# Designing a nanobody against yeast STH1/NPS1

Target, nuclear protein STH1/NPS1 from Saccharomyces cerevisiae: GPHMGIFPTVEKLVEEMREQLDEVDSHPRTSIFEKLPSKRDYPDYFKVIEKPMAIDIILKNCKNGTYKTLEEVRQALQTMFENARFYNEEGSWVYVDADKLNEFTDEWFKEHSS

Starting nanobody, numbered sequentially along the chain: QVQLQESGGGLVQPGGSLRLSCAASGDVDSIVLLGWYRQSPGKQRELVATIVNDRPTIHVYSVKGRFTISRENAKNAWYLQMNSLKPEDTGVYYCHAYLFPNGESWGQGTQVTVSS

Here is the predicted structure of the unmutated complex.
Amino acid sequence: GPHMGIFPTVEKLVEEMREQLDEVDSHPRTSIFEKLPSKRDYPDYFKVIEKPMAIDIILKNCKNGTYKTLEEVRQALQTMFENARFYNEEGSWVYVDADKLNEFTDEWFKEHSS
Amino acid sequence: QVQLQESGGGLVQPGGSLRLSCAASGDVDSIVLLGWYRQSPGKQRELVATIVNDRPTIHVYSVKGRFTISRENAKNAWYLQMNSLKPEDTGVYYCHAYLFPNGESWGQGTQVTVSS
Repeated sequence: GPHMGIFPTVEKLVEEMREQLDEVDSHPRTSIFEKLPSKRDYPDYFKVIEKPMAIDIILKNCKNGTYKTLEEVRQALQTMFENARFYNEEGSWVYVDADKLNEFTDEWFKEHSS
Repeated sequence: QVQLQESGGGLVQPGGSLRLSCAASGDVDSIVLLGWYRQSPGKQRELVATIVNDRPTIHVYSVKGRFTISRENAKNAWYLQMNSLKPEDTGVYYCHAYLFPNGESWGQGTQVTVSS
């Protein structure tokens, strides 16, 4: 029902994402993706990224009903990873984290597409 | 840009305690992850503890239950509380931060020596 929604399922996905650690320094690969900085402090980022996205936004939108389906969450995550790959050079730590998390979430959505 | 400065290291006997501090200055709102690393002589640097969005994690099994990472937002400061210290905890401890959108910053390091 509406009070259950997709929020508990997405919460579990996000916790699993947070368990994805860099193999060398063990930082959580989600670190850079948890929140956006303010537009005041980082205006150049917001000039070039058309639809900024972060984990806290995704969770908020699931909780308040803005996202109603797992496909909407998949699209938001894809946007988040594509923003990181667009803004950062290939091989940088942010680019690598985006790639590794994207691989993880792709597998998760295969397992949860029914 | 963010500058990090550690303090609180020193010489302590086994079983003792130390509290390391990391003071951040500059563009502190860009910090997305703050961690404490350590490096013992002849060994690779290892991540000990992190805070991401007020979520602390201890990454070294042998220090779980003995070390705690915390944050004091009003002072832009982070702490590593180290209790029940053992000789194997000896090393240089570094504060490190990953910064939005893609930067990082390191402190200079503070020596912790655990010996009788």

All structures and binding effects here were predicted by computation, with nothing measured experimentally.

## Step 1: L33N

For the L33N variant, predicted binding weakened. The binder's L33, in CDR1, had rested against the target's P28 and S31, but with asparagine the complex could not be modelled reliably. The smaller, polar side chain may have covered that patch less well.

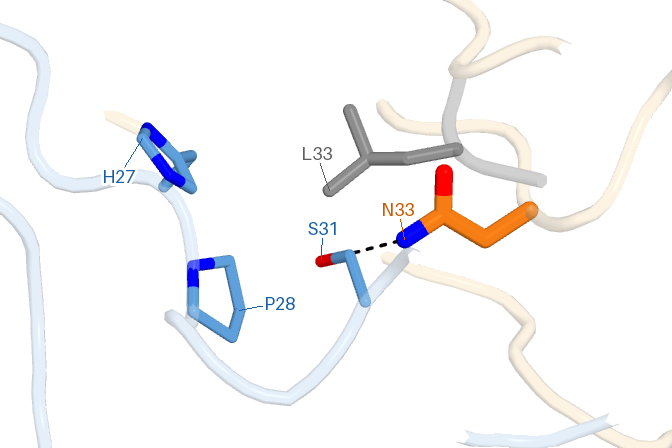
L33N near the target's H27, P28 and S31, with the old side chain in gray, the new one in orange and target residues in blue. Dashes in these pictures mark polar contacts in a single prediction; the discussion ignores those that don't recur across predictions.

## Step 2: F100H

With F100H, binding would probably be compromised. The CDR3 phenylalanine had nestled among the target's I32, P37, Y42 and Y45, a largely hydrophobic pocket. Histidine kept a ring, but a smaller and more polar one that likely suited those neighbours less. No dependable binding position emerged.

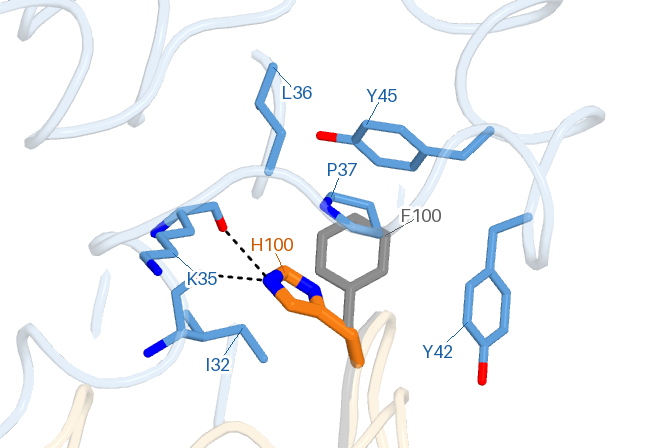
F100H with the target's I32, P37, Y42 and Y45.

## Step 3: R55I

Introducing R55I lowered predicted binding and left the docking uncertain. In CDR2, R55 had formed a salt bridge with the target's E34 while lying against its R18. Isoleucine removed the like-charge pairing with R18, but losing the bridge and arginine's reach apparently cost more.

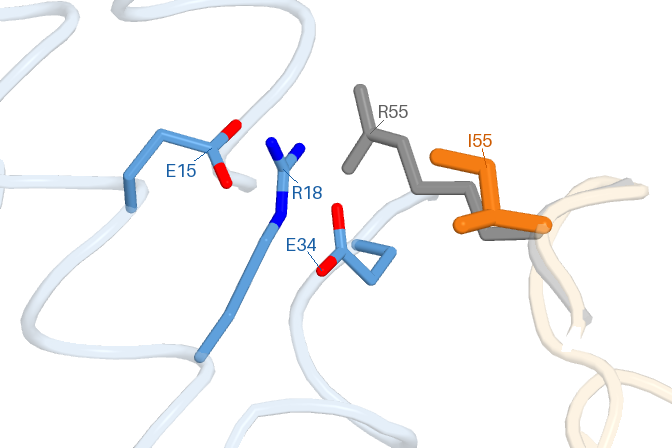
R55I laid onto the earlier design's pose, near the target's E15, R18 and E34.

## Step 4: F100E

The F100E variant's computed binding fell sharply, with no trustworthy model of the complex. Glutamate replaced the ring that had touched the target's I32, P37, Y42 and Y45. Burying a charge there would mean stripping away its water with little compensation, a likely reason for the drop.

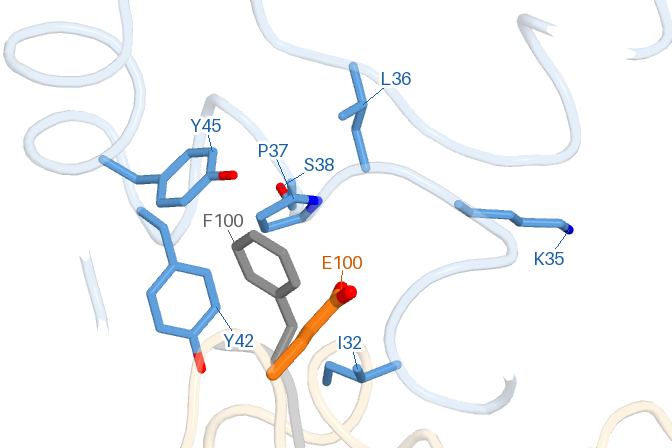
F100E with the target's I32, K35, P37, Y42 and Y45.

## Step 5: L33I, Y98F and F100Y

Together, L33I, Y98F and F100Y were expected to impair binding, and the nanobody's placement became unclear. In CDR3, Y98 had hydrogen-bonded to the target's D25 and leaned on its H27 and W93. Phenylalanine lacked the hydroxyl for that bond, F100Y added one to the hydrophobic pocket, and L33I shifted a branch beside the target's P28. Any of these could have contributed.

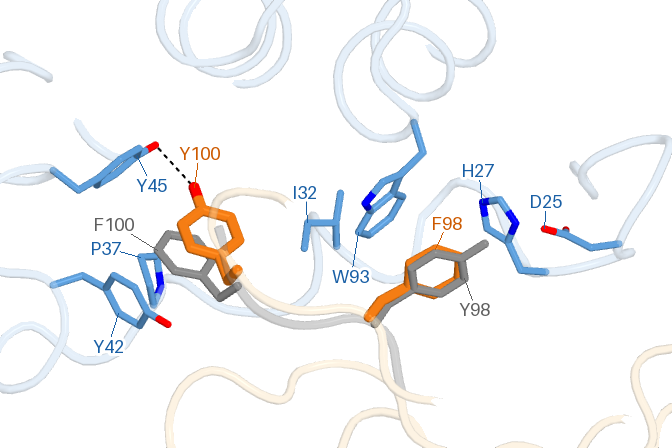
F100Y and Y98F with the target's D25, H27, Y42, Y45 and W93.

## Step 6: F100D

Introducing F100D reduced modelled binding and gave no convincing complex. Short and charged, aspartate seemed a poor replacement for the ring between the target's I32, P37, Y42 and Y45. The contacts did not explain why the penalty was milder than with glutamate.

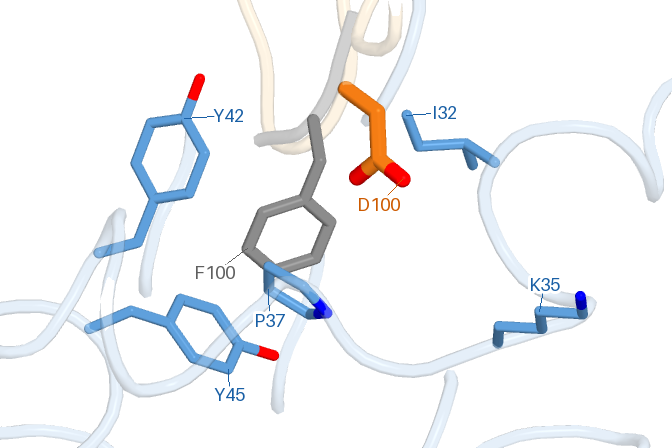
F100D with the target's I32, K35, P37, Y42 and Y45.

## Step 7: L33E

For the L33E variant, predicted binding declined. Leucine's contacts with the target's P28 and S31 gave way to an unresolved interface. In this design, glutamate evidently did not make up for the nonpolar contact, though the model could not show why.

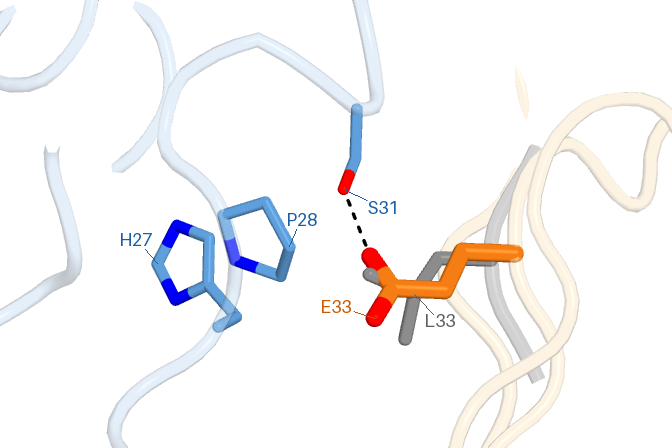
L33E beside the target's H27, P28 and S31.

## Step 8: R55L, Y98F and P101V

With R55L, Y98F and P101V, binding would probably suffer, and the docking was again unreliable. The first two removed the groups that bonded to the target's E34 and D25. The third replaced a proline lying against the target's Y87, possibly loosening CDR3. Their effects could not be separated.

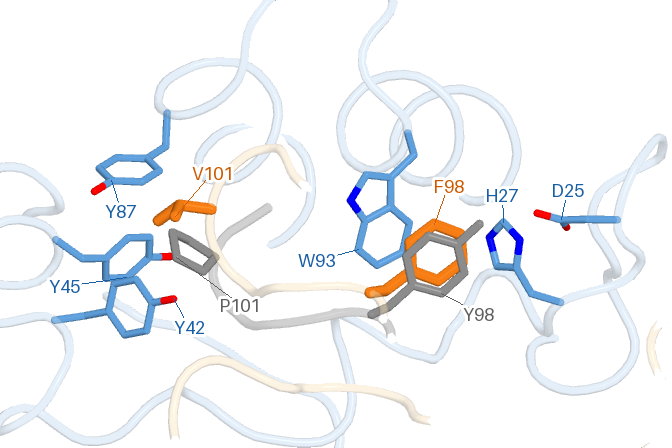
Y98F and P101V with the target's D25, H27, Y87 and W93.

## Step 9: V52D

Introducing V52D weakened computed binding, leaving no settled arrangement. The CDR2 valine had sat against S31 and E34 on a target helix. Aspartate would have put a negative charge beside E34, so repulsion was a plausible cause.

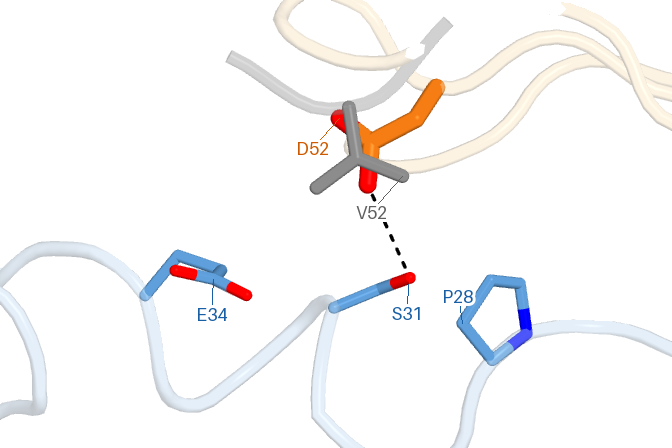
V52D near the target's P28, S31 and E34.

## Step 10: R55Y, H59Y and Y98S

The variant carrying R55Y, H59Y and Y98S lost predicted binding strength and could not be placed with confidence. Tyrosine could not reproduce R55's salt bridge to the target's E34, and serine was probably too short to cover the target's H27 and W93. The binder's H59 had only grazed the target's S26. No single substitution could be blamed.

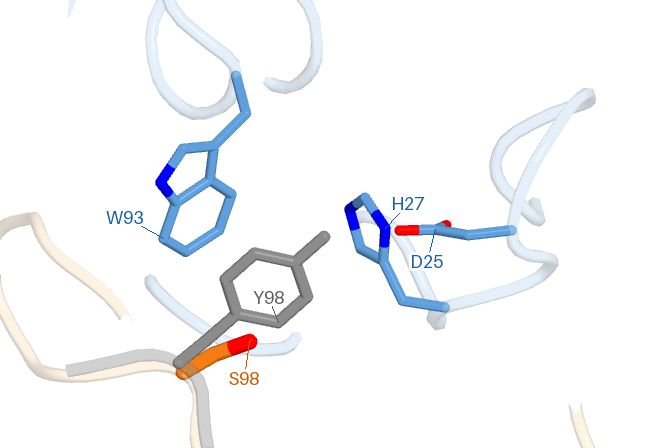
Y98S laid onto the earlier design's pose, with the target's D25, H27 and W93.

## Step 11: S30D, Y98V and L99I

With S30D, Y98V and L99I, binding would probably be badly compromised. The binder's S30 had merely brushed the target's Y42, and L99 its I32 and W93. Valine could not keep Y98's hydrogen bond to the target's D25, while S30D added acid to an already acidic CDR1. Both were suspects, but the model was too uncertain to decide.

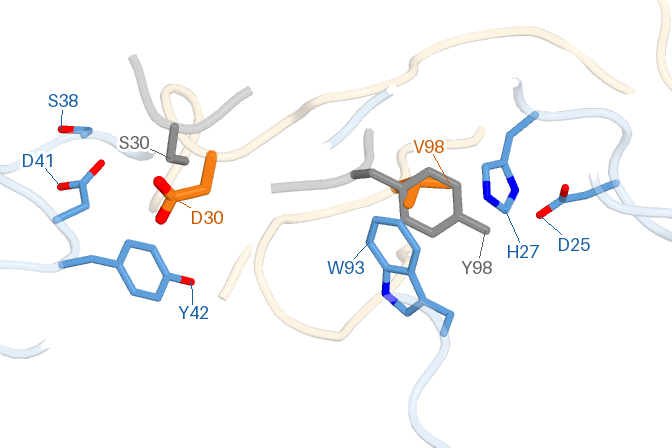
Y98V and S30D with the target's D25, H27, D41, Y42 and W93.

## Step 12: S30F, V32Q and N102F

Introducing S30F, V32Q and N102F cut predicted binding steeply, with no credible docking. In CDR3, N102 had hydrogen-bonded to the target's N88 and made a backbone hydrogen bond with its W93. Phenylalanine offered no polar side chain for N88. Added bulk at binder position 30, or polarity where V32 had met the target's I32, may also have hurt.

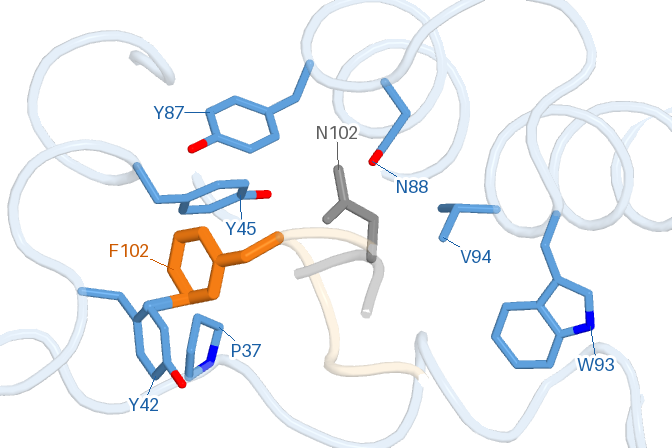
N102F with the target's Y87, N88, W93 and V94.

## Step 13: T57R

For the T57R variant, predicted binding grew stronger. The CDR2 threonine had made no lasting contact with the target. Arginine reached a target helix, forming a salt bridge with E19 and a hydrogen bond to the backbone of R18, while the binder's H59 gained contact with the target's P28. Length and positive charge seemed to add an anchor without sacrificing one. This became the working design.

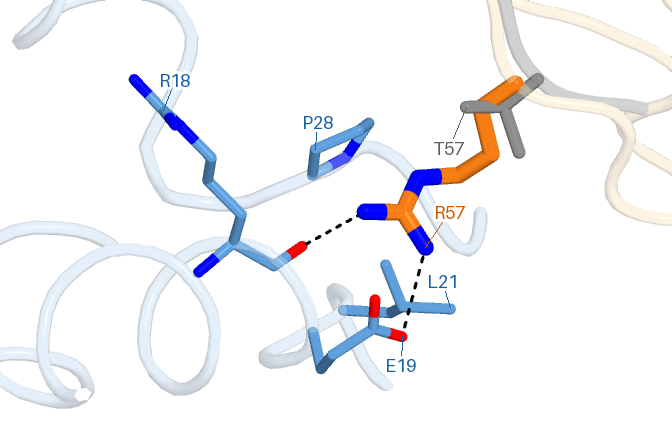
T57R with the target's R18, E19, L21 and P28.

## Step 14: Y98R, N102S and G103R

If Y98R, N102S and G103R were made, binding would probably be much poorer than the working design's. Tyrosine no longer met the target's D25, H27 and W93, and serine may have fallen short of the target's N88. The binder's G103 had scarcely touched the target's W93. With the interface unresolved, the cause stayed open.

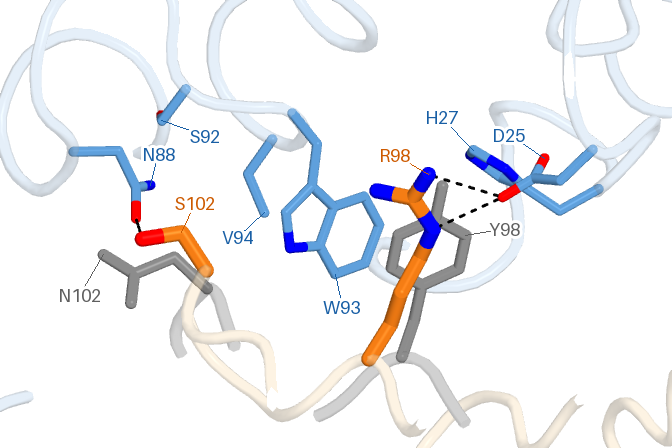
N102S and Y98R with the target's D25, H27, N88 and W93.

## Step 15: Y98R

Introducing Y98R alone greatly lowered modelled binding. Arginine could in principle pair with the target's D25, yet no reliable complex appeared to replace tyrosine's contacts with D25, H27 and W93. In this sequence context, a complementary charge was apparently not enough.

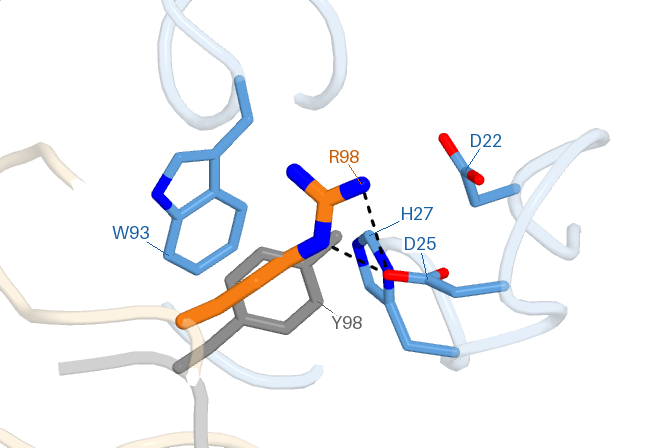
Y98R with the target's D22, D25, H27 and W93.

## Step 16: D29S, Y98R and G103R

For the variant combining D29S, Y98R and G103R, predicted binding rose dramatically, and it became the working design. In CDR1, D29 had sat close to the target's D41, negative against negative, whereas serine hydrogen-bonded to it. R98 now formed a salt bridge with the target's D25 and a hydrogen bond to its H27, while still lying against H27 and W93. R103, like glycine, only skimmed W93. The binder's V32, H59 and N102 gained contacts with the target's S31, L21 and S92, respectively.

Since Y98R had fared badly alone, the gain depended on its companions. Relieving the repulsion at D41 may have let the interface settle, but D29S was never tested by itself.

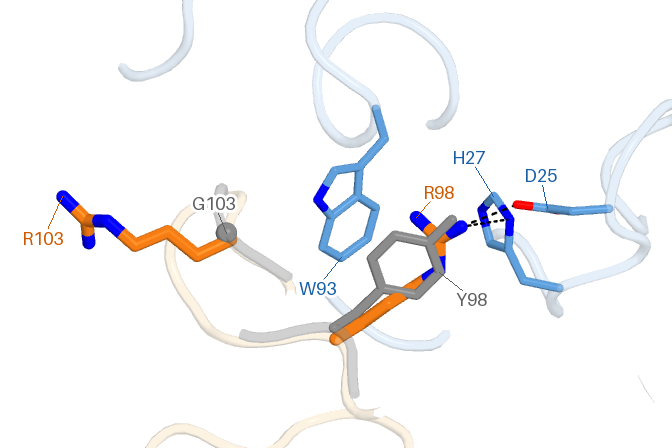
Y98R and G103R with the target's D25, H27 and W93.

## Step 17: S29T, S30V and N53R

With S29T, S30V and N53R, binding would probably be far weaker, and the model lost its clear docking. The binder's S29 had bonded to the target's D41 and S30 had rested on its Y42, so branched replacements might have crowded that loop. In CDR2, N53 had touched the target's K35, which arginine could repel. None was isolated.

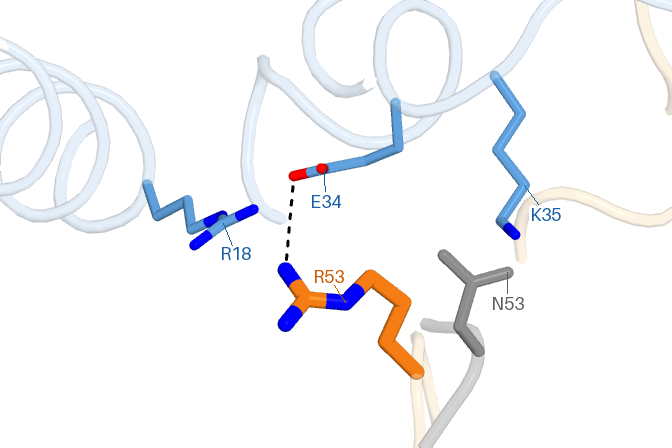
N53R near the target's R18, E34 and K35.

## Step 18: L33E

Introducing L33E raised predicted binding, and the substitution was kept. Leucine had touched the target's P28 and S31, while glutamate stayed against S31 and hydrogen-bonded to it. The binder's N53 gained contact with the target's E34 and a hydrogen bond to its K35. In exchange, the binder's T50 left the target's P28, and R57 and H59 left its L21.

The same substitution had hurt in step 7. Perhaps the intervening changes, which made the binder more positive, now held glutamate where its hydrogen bond paid off.

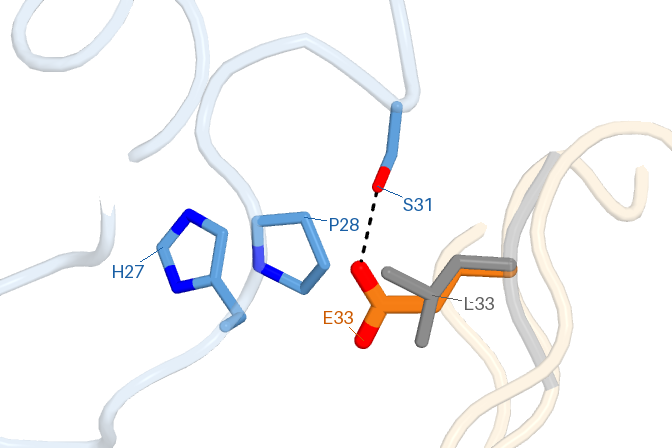
L33E with the target's H27, P28 and S31.

## The resulting design

The best design carried D29S, L33E, T57R, Y98R and G103R. Its predicted binding was far better than the starting nanobody's, with a confidently modelled interface.

Final sequence: QVQLQESGGGLVQPGGSLRLSCAASGDVSSIVELGWYRQSPGKQRELVATIVNDRPRIHVYSVKGRFTISRENAKNAWYLQMNSLKPEDTGVYYCHARLFPNRESWGQGTQVTVSS

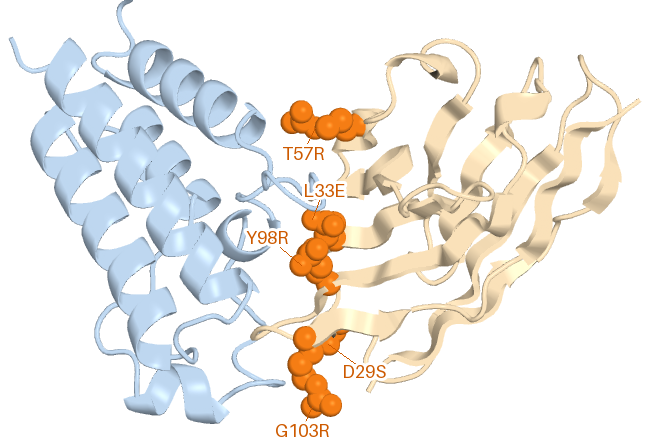
The whole final complex, with the target in pale blue, the binder in pale orange and side chains that differ from the start as orange spheres.

## What this target wants from a binder

The predictions favor phenylalanine at binder position 100, surrounded by the target's I32, P37, Y42, Y45 and Y87. Histidine and both acids fared worse there. Next to it, P101 rested on the target's Y87 and N102 hydrogen-bonded to its N88 and W93, although neither was varied alone.

Around that hydrophobic core, they favor long, positive side chains facing the target's acids: binder R55 with E34, R57 with E19, and R98 with D25. Arginine at 98 helped only in a variant that also had D29S and G103R. Small, neutral serine at binder position 29 appeared to suit the target's D41, and glutamate at 33 suited its S31 only in the later design.

The predictions argue against burying charge at binder position 100, replacing V52 with an acid beside the target's E34, or giving up the R55 salt bridge. They also suggest retesting a rejected substitution once the rest of the interface has changed.